Changing a minibinder against a bacterial acyl-CoA dehydrogenase family protein

The target is a bacterial acyl-CoA dehydrogenase family protein, possibly just one domain of it.

Target sequence: MNFDLTDDQQAFADTAKQFAEQELAPHAAKWDREHIFPKEVIQKAGELGFCSLYSPEDEGGMGLSRLDSSIIFEQLAMGCTTTTAMLTIHNMATWMVATWGTRAAKDKWCPSLVTGEK

Starting binder sequence: SSELLRRQLEEAIEEAEEEPTEDTVLELIYNMAVVFFFFPDGDPDGPVKPLFKRGMAVIDDYVEREDN

Here is the predicted structure of the unmutated complex.
């Protein structure tokens, strides 16, 4: 249970809930039925920080714990479980480059992974 | 299965080694992320850690060549 969320953590979770309701839920059935990869919506999610939840802040990430990140994923999944699954993989890819990449690899890809462009 | 994901990662590594482009390297990164997501402590069916090492070497080498 997440009874001890700070005001900032709760505001971010509310933002994820609103995004899921406004940008994911209206399209989820079509994306699933037609097997669409919603690239533009993923980029919007990235602008809000949803592509880099637990990636280090030094590389442009949100720096959340894995536990706090799971709370955000729960809100996003209320809108579209398939899109949220894509975001979980994207978050791992961003974290791997931000954590294990050379300085050059981080400079090349972290900005675009954080924004969801890549 | 873990064997399928491992084989997909092996194929992504080989493609990026053979034709190192931004597309093949990004695909490699995503395949590594998928394997790591399911097997963060290692693949019980096979040697995942050496594949991560090999994949990271391909990624680092590509970036070094592109920046030069």
């Amino acid at each position: 249970m997440n009874f001890d969320l700070t005001d900032d953590q709760q505001a971010f979770a509310d933002t994820a809930k609103q995004f899921a309701e406004q940008e994911l839920a209206p399209h989820a059935a079509k994306w699933d039925r037609e097997h669409i990869f919603p690239k533009e919506v993923i980029q919007k999610a990235g602008e809000l920080g949803f592509c880099s939840l637990y990636s280090p802040e030094d590389e442009g990430g949100m720096g959340l714990s894995r536990l706090d990140s799971s709370i955000i994923f729960e809100q996003l999944a209320m809108g579209c479980t398939t899109t949220t699954a894509m975001l979980t993989i994207h978050n791992m890819a961003t974290w791997m480059v931000a954590t294990w990449g050379t300085r050059a690899a981080k400079d090349k890809w972290c900005p675009s992974l954080v924004t969801g462009e890549k | 299965s873990s064997e399928l994901l491992r084989r997909q990662l092996e194929e992504a590594i080989e493609e990026a080694e053979e034709e190192p482009t931004e597309d093949t390297v990004l695909e490699l990164i995503y395949n590594m992320a998928v394997v790591f997501f399911f097997f963060p402590d290692g693949d019980p069916d096979g040697p995942v850690k050496p594949l991560f090492k090999r994949g990271m070497a391909v990624i680092d080498d590509y970036v070094e060549r592109e920046d030069n």

All structures and outcomes here are computed predictions, and none has been confirmed by experiment.

Trial 1 changes the binder's I29W and A33Y together, and predicted binding is much weaker. In the parent, meaning the best design so far, both residues sit on helix 2, with I29 against the target's V97 and W109 and A33 against its M92 and A93. The variant cannot be placed on the target with confidence. Two large rings probably overcrowd a close fit, though either could be responsible.

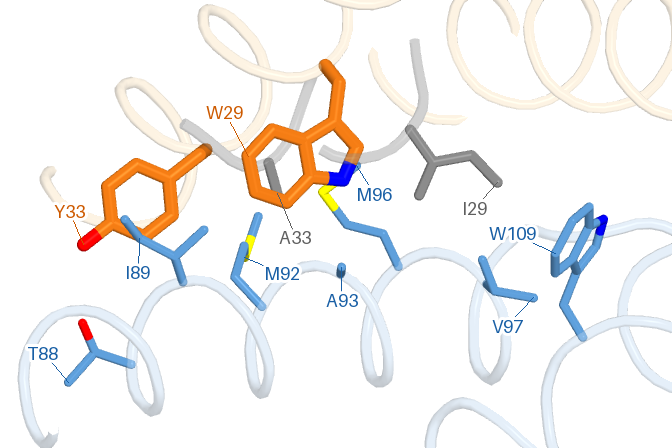
The binder's I29W and A33Y near the target's M92, A93, V97 and W109, with old side chains in gray, new ones in orange and target residues in blue. The close-ups each come from a single predicted structure, whose polar contacts are dashed; only those that persist from model to model count as bonds in the text.

Trial 2 is M32I, also on helix 2, and predicted affinity is lower. Both side chains rest on the target's M96, so the contacts alone don't explain the loss. Flexible methionine may simply fit there better than the shorter, branched isoleucine.

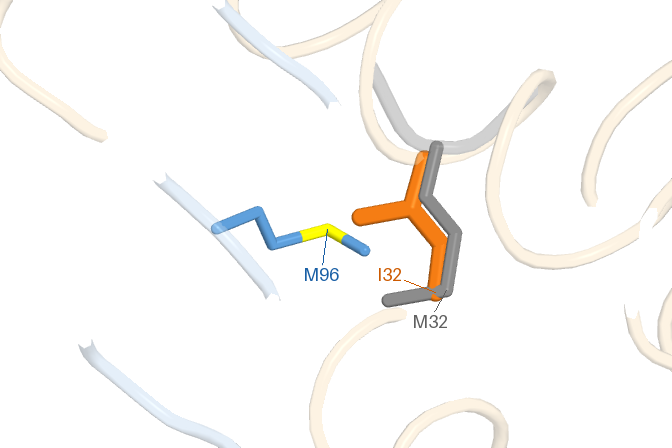
M32I beside the target's M96.

Trial 3, F37N, leaves predicted binding about the same. Asparagine lies against the target's I89, as phenylalanine does in the parent. Since a small polar group can stand in for the ring, this helix 2 contact seems to contribute little. The parent keeps F37.

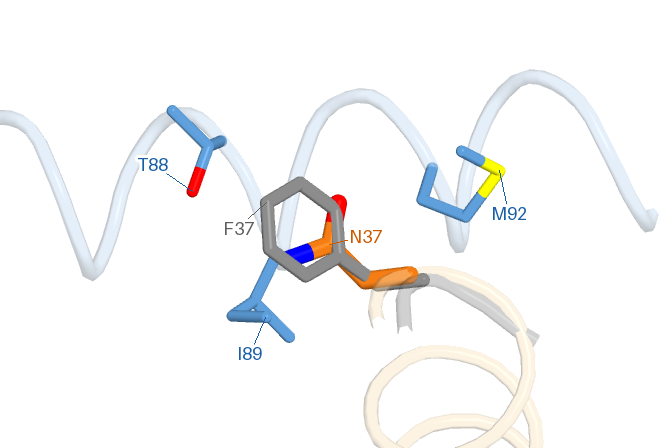
F37N with the target's T88, I89 and M92.

Trial 4 pairs Y30S on helix 2 with M56L on helix 3, and the modelled interaction gets far weaker. The parent's Y30 hydrogen bonds to the target's H90 and the backbone of K118, while its ring lies against H90, A93 and L113. The binder's M56 leans on the target's W100. No reliable complex emerges for the variant. Serine keeps a hydroxyl but lacks tyrosine's reach, a plausible cause, although M56L may share the blame.

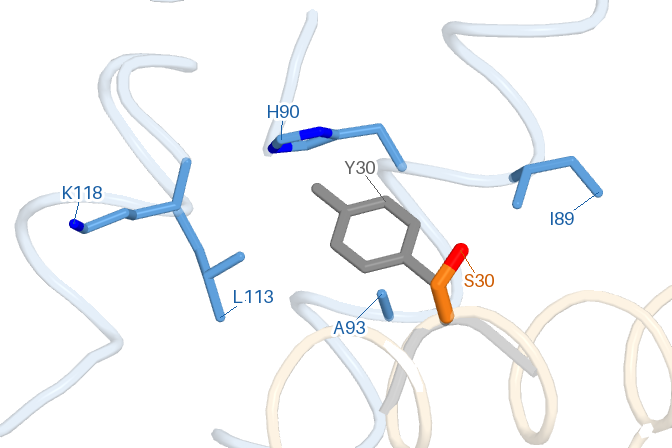
Y30S among the target's H90, A93, L113 and K118.

Trial 5 combines A33L with D67E and is predicted to be very harmful. Again the binder's placement is uncertain. The parent's D67, on helix 3, only grazes the target's A104, and glutamate preserves its charge. The likelier culprit is leucine, which has to fit where just a methyl group meets the target's M92 and A93.

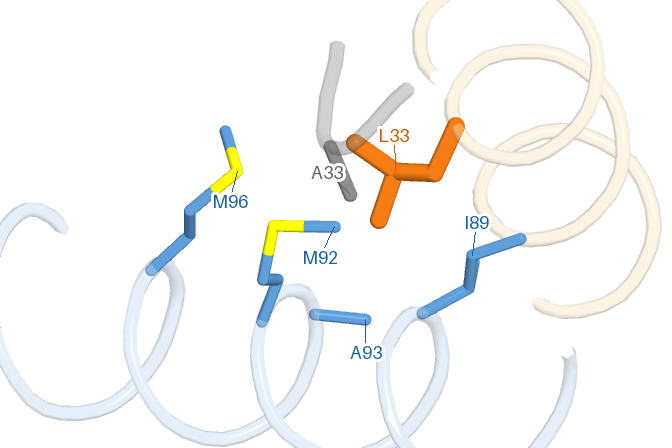
A33L facing the target's I89, M92, A93 and M96.

Trial 6 makes Y30M and A33G, and predicted affinity is lower. Methionine loses tyrosine's hydrogen bonds to the target's H90 and K118 and only brushes the surrounding residues, while glycine gives up alanine's packing against M92 and A93. On helix 3, the binder's D60 gains hydrogen bonds to the target's T102, but Y62 and V63 lose contact with the target's K108 and W109, respectively. Both changes loosen the fit, and this trial cannot separate them.

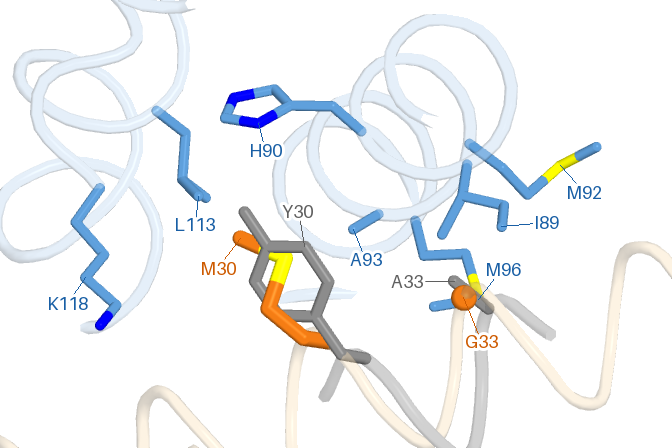
Y30M and A33G with the target's H90, M92, A93, L113 and K118.

Trial 7, F36M on helix 2, is predicted to be harmless, with no clear gain. Methionine keeps phenylalanine's contacts with the target's M92, W95 and W100 and also reaches M96. This hydrophobic patch apparently has no need for an aromatic partner at position 36. The parent stays as it is.

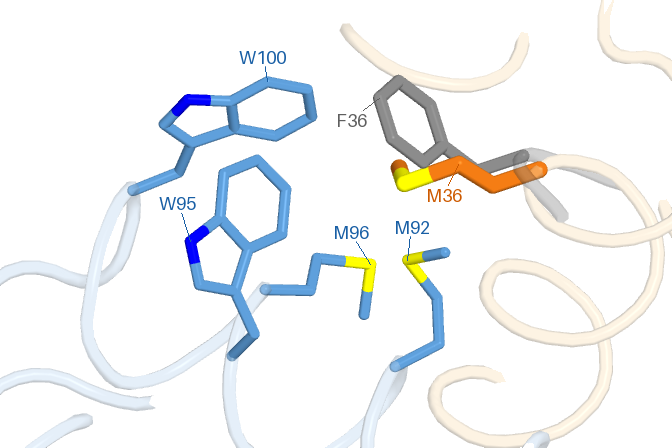
F36M against the target's M92, W95, M96 and W100.

Trial 8 is F37E, and predicted affinity is essentially unchanged. The ring's packing against the target's I89 gives way to faint contact with T88, I89 and M92. Tolerance of a charge as well as an amide suggests that position 37 lies at the rim of the interface, within reach of water.

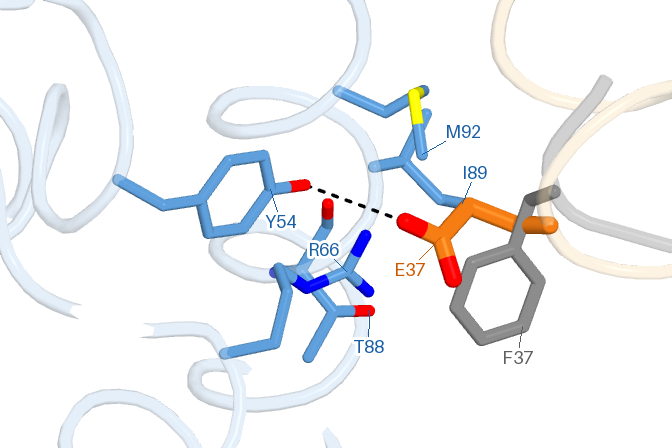
F37E near the target's R66, T88, I89 and M92.

Trial 9 puts Y30M with F36L, which is predicted to diminish binding. M30 merely skims the target's I89 and A93, with tyrosine's hydrogen bonds gone. L36 keeps the target's M92 and W95 and trades W100 for M96. Elsewhere the binder's I29 and F52 pick up the target's M96 and E22 picks up its W109, which V63 loses. Since position 36 accepts methionine, the missing tyrosine is the stronger suspect.

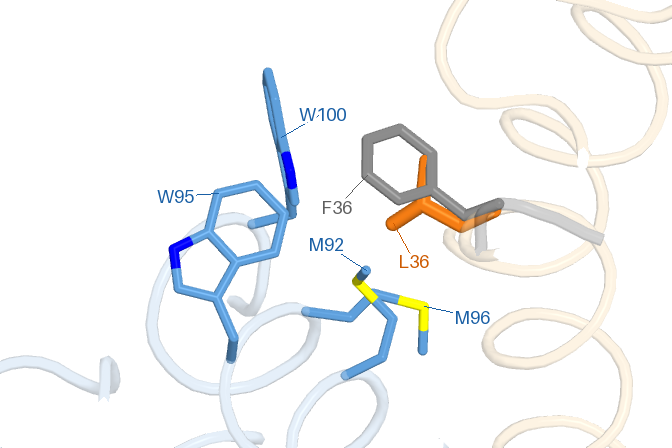
F36L with the target's M92, W95, M96 and W100.

Trial 10 combines F36L with M56F, and predicted binding is stronger. L36 touches the target's M92, W95, M96 and W100. From helix 3, F56 covers M96 as well as the W100 that methionine reaches, so the two helices close in on one hydrophobic patch. A broad ring plausibly suits that methionine and tryptophan surface, but neither change is tested alone. The binder's D60 also gains a hydrogen bond to the target's T102 and E22 settles against its W109, while Y62 leaves its K108. Both changes enter the parent.

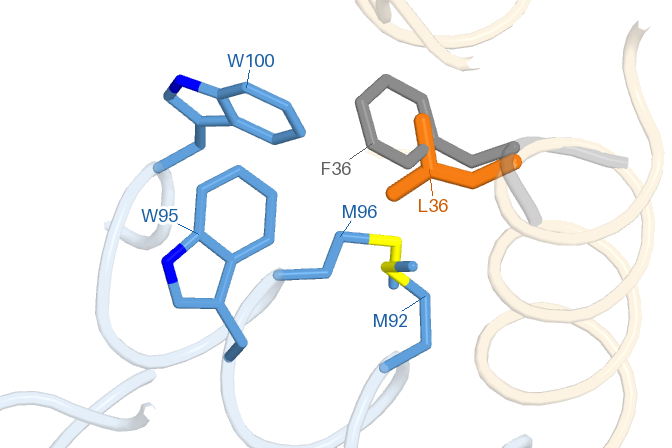
F36L amid the target's M92, W95, M96 and W100.

Trial 11, F37Y with F52Y, makes no real difference to the modelled interaction. Y37 spreads over the target's T88 and M92 in addition to I89, while position 52 on helix 3 loses its faint touch on the target's M96. Unless the effects cancel, extra contact at this rim buys little. Neither change is kept.

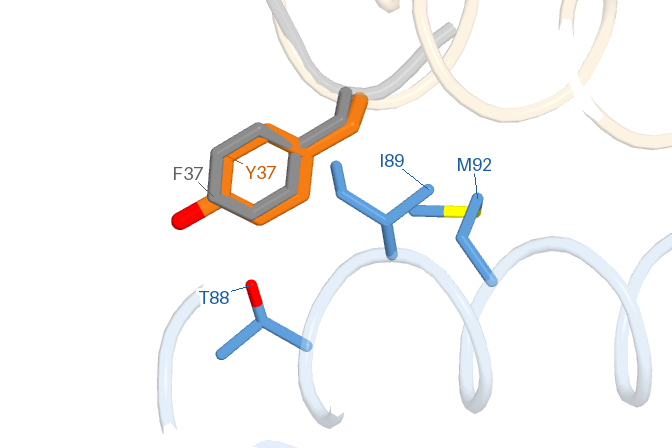
F37Y beside the target's T88, I89 and M92.

Trial 12 introduces A33P and I59W, and predicted affinity is much lower. P33 still meets the target's M92 and A93 and adds M96. On helix 3, I59 lightly touches the target's A105 and W109, whereas W59 lies against M96 and V97. Meanwhile the binder's L36 loses the target's M96 and F37 loses its I89. Proline lacks the backbone NH that a helix needs, and tryptophan may displace its neighbours, so either could outweigh the new contacts.

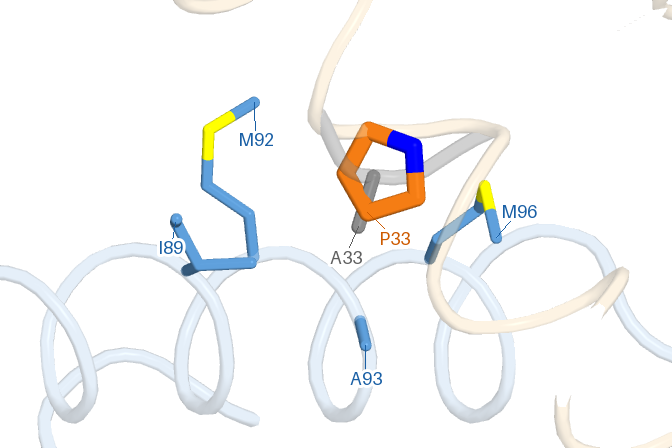
A33P opposite the target's I89, M92, A93 and M96.

With L26F and A33V in trial 13, the modelled interaction gets far weaker. The parent's L26, on helix 2, nestles against the target's W109 and K118, and A33 against M92 and A93. The variant has no trustworthy placement. Phenylalanine may be too bulky, but every design that enlarges A33 has fared very badly, which suggests that even valine is too big. Each of those designs carries a second change, so this remains an inference.

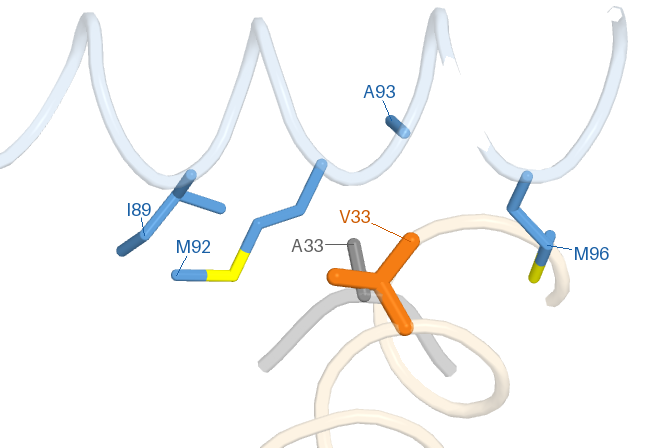
A33V with the target's I89, M92, A93 and M96.

Trial 14 pairs V34A with F37N and is predicted to boost binding. Both helix 2 residues pack against the target's I89 in the parent. Afterwards A34 only grazes it, and N37 lightly touches T88, I89 and M92. The contacts don't explain the gain, though alanine favors a helix more than valine does, and smaller side chains may let the binder seat better. F37N alone is neutral in an earlier parent, which points tentatively to V34A or the combination. Both changes carry forward.

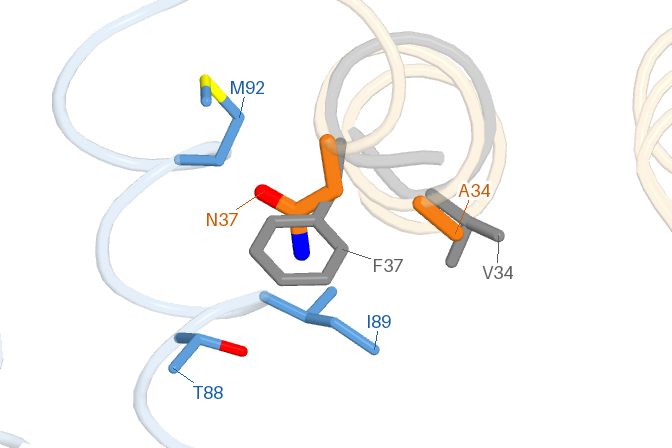
V34A and F37N near the target's T88, I89 and M92.

Trial 15 is D43P, in a binder loop, and predicted binding is weaker. Aspartate just brushes the target's W100, and proline makes no lasting contact. So small a loss hardly accounts for the result, and proline's rigid backbone may instead disturb the loop.

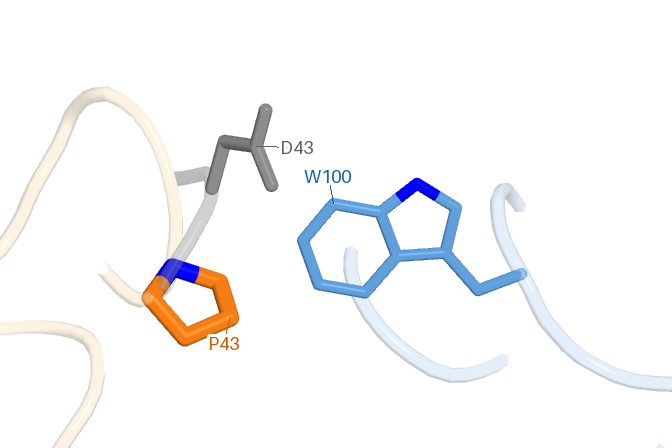
D43P near the target's W100, with the old binder laid onto the new pose.

Trial 16 makes E27D and Y30M on helix 2 and is predicted to be harmful. Position 27 has no persistent target contact with either acid. M30 retains only the target's A93, giving up the hydrogen bonds and packing at H90 and K118, along with L113. A new salt bridge from the binder's E22 to the target's K108 does not compensate. Every design lacking Y30 has lost ground, whatever the accompanying change, which suggests that its ring and hydroxyl form an anchor.

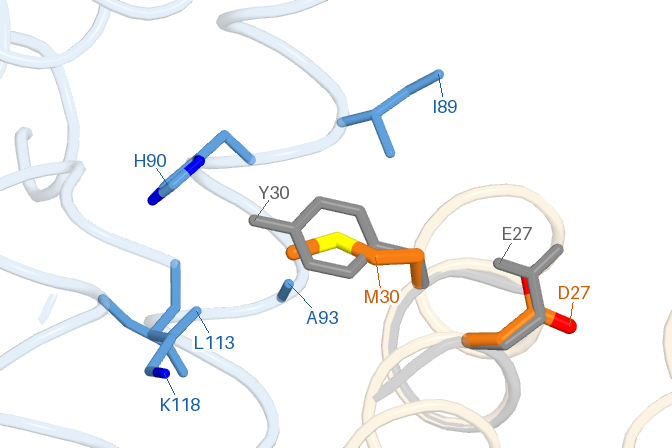
E27D and Y30M with the target's H90, A93, L113 and K118.

Trial 17, A33G with D41G, leaves predicted affinity about level. G33 makes only glancing contact with the target's I89, M92, A93 and M96, and loop position 41 loses its light touch on the target's R66 and W95. The binder's N37 gains a hydrogen bond to the target's T88 and E22 a salt bridge to its K108, while L36 loses its W95. Shrinking position 33 therefore looks tolerable, making Y30M the likelier cause of the loss in trial 6. The parent is unchanged.

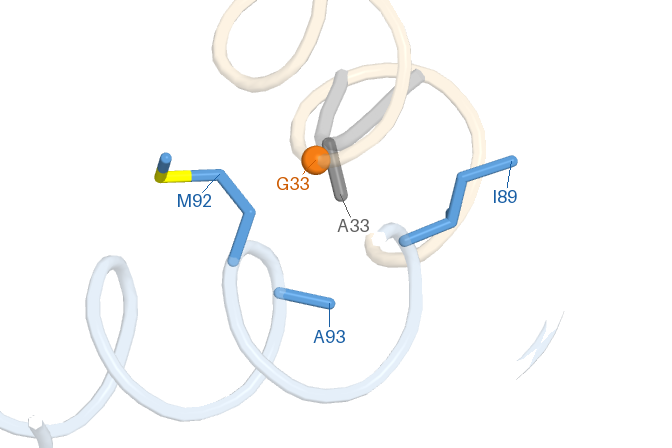
A33G facing the target's I89, M92 and A93.

Trial 18 combines E22H with F56L, and predicted binding is much weaker. On helix 2, H22 still rests on the target's W109 but loses glutamate's salt bridge to K118. L56 hardly reaches the target's W100 and leaves M96. The binder's F52 picks up W100, but Y30 loses the target's A93 and its hydrogen bond to the K118 backbone. The fit seems to loosen on both sides of the site, and the cost cannot be divided between the changes.

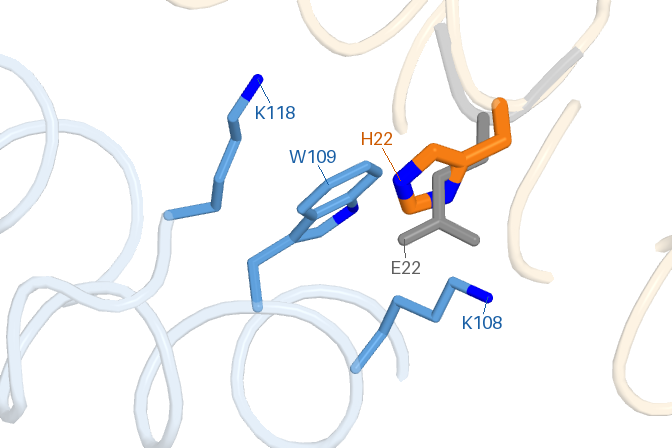
E22H with the target's K108, W109 and K118.

Trial 19 is V63S on helix 3, and predicted affinity is higher. Serine keeps valine's contacts with the target's A104, A105 and K108 and adds a hydrogen bond to W109. The binder's F56 now also reaches the target's G101, and D60 bonds to the backbone of its T102. A small hydroxyl-bearing side chain probably supplies a partner for the tryptophan's ring NH while letting helix 3 settle closer. The change is kept.

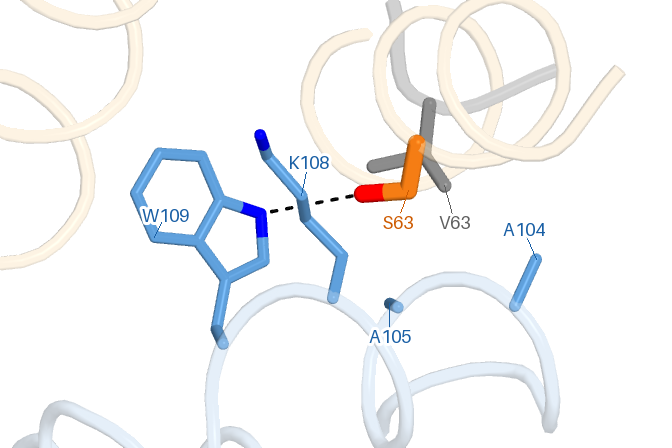
V63S beside the target's A104, A105, K108 and W109.

The best design comes from trial 19 and carries V34A, F36L, F37N, M56F and V63S. Its predicted binding is much stronger than the starting binder's, and its interface is modelled with confidence.

Final binder sequence: SSELLRRQLEEAIEEAEEEPTEDTVLELIYNMAAVLNFFPDGDPDGPVKPLFKRGFAVIDDYSEREDN

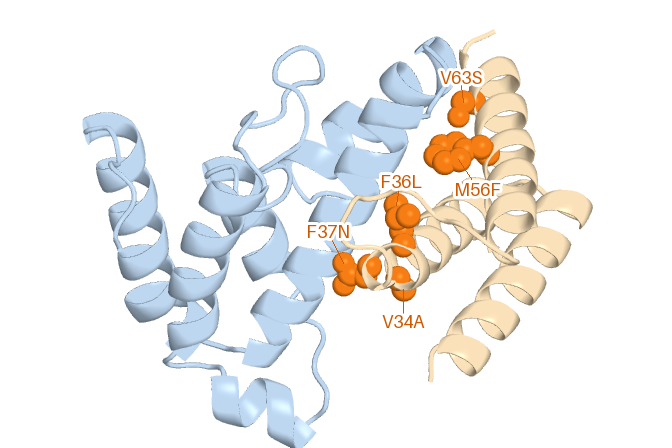
The whole final complex, with the target in pale blue, the binder in pale orange and the side chains that differ from the start as orange spheres.

Against this target, the predictions favor a close hydrophobic fit held by a few polar contacts. The target's M92, M96 and W100 are best covered by the binder's M32, L36 and F56, with the aromatic-ring requirement absent at 36 and methionine preferred to isoleucine at 32. Position 33 seems to need alanine or glycine opposite the target's M92 and A93. The target's W109 is surrounded by the binder's E22, V25, L26, I29 and Y62, and takes a hydrogen bond from S63, where serine does better than valine.

The other favored polar contacts are the binder's Y30 with the target's H90 and K118 backbone, E22 with the K118 side chain, and D60 with T102, though D60 itself is never varied. Near the target's I89, alanine at 34 with asparagine at 37 is the best pairing tried, and 37 also tolerates charged or aromatic residues. The predictions argue against replacing Y30, enlarging A33 or putting proline at 43. Larger residues at 26, 29 and 59, histidine at 22 and leucine at 56 also appear only in much poorer designs, but always alongside another suspect change.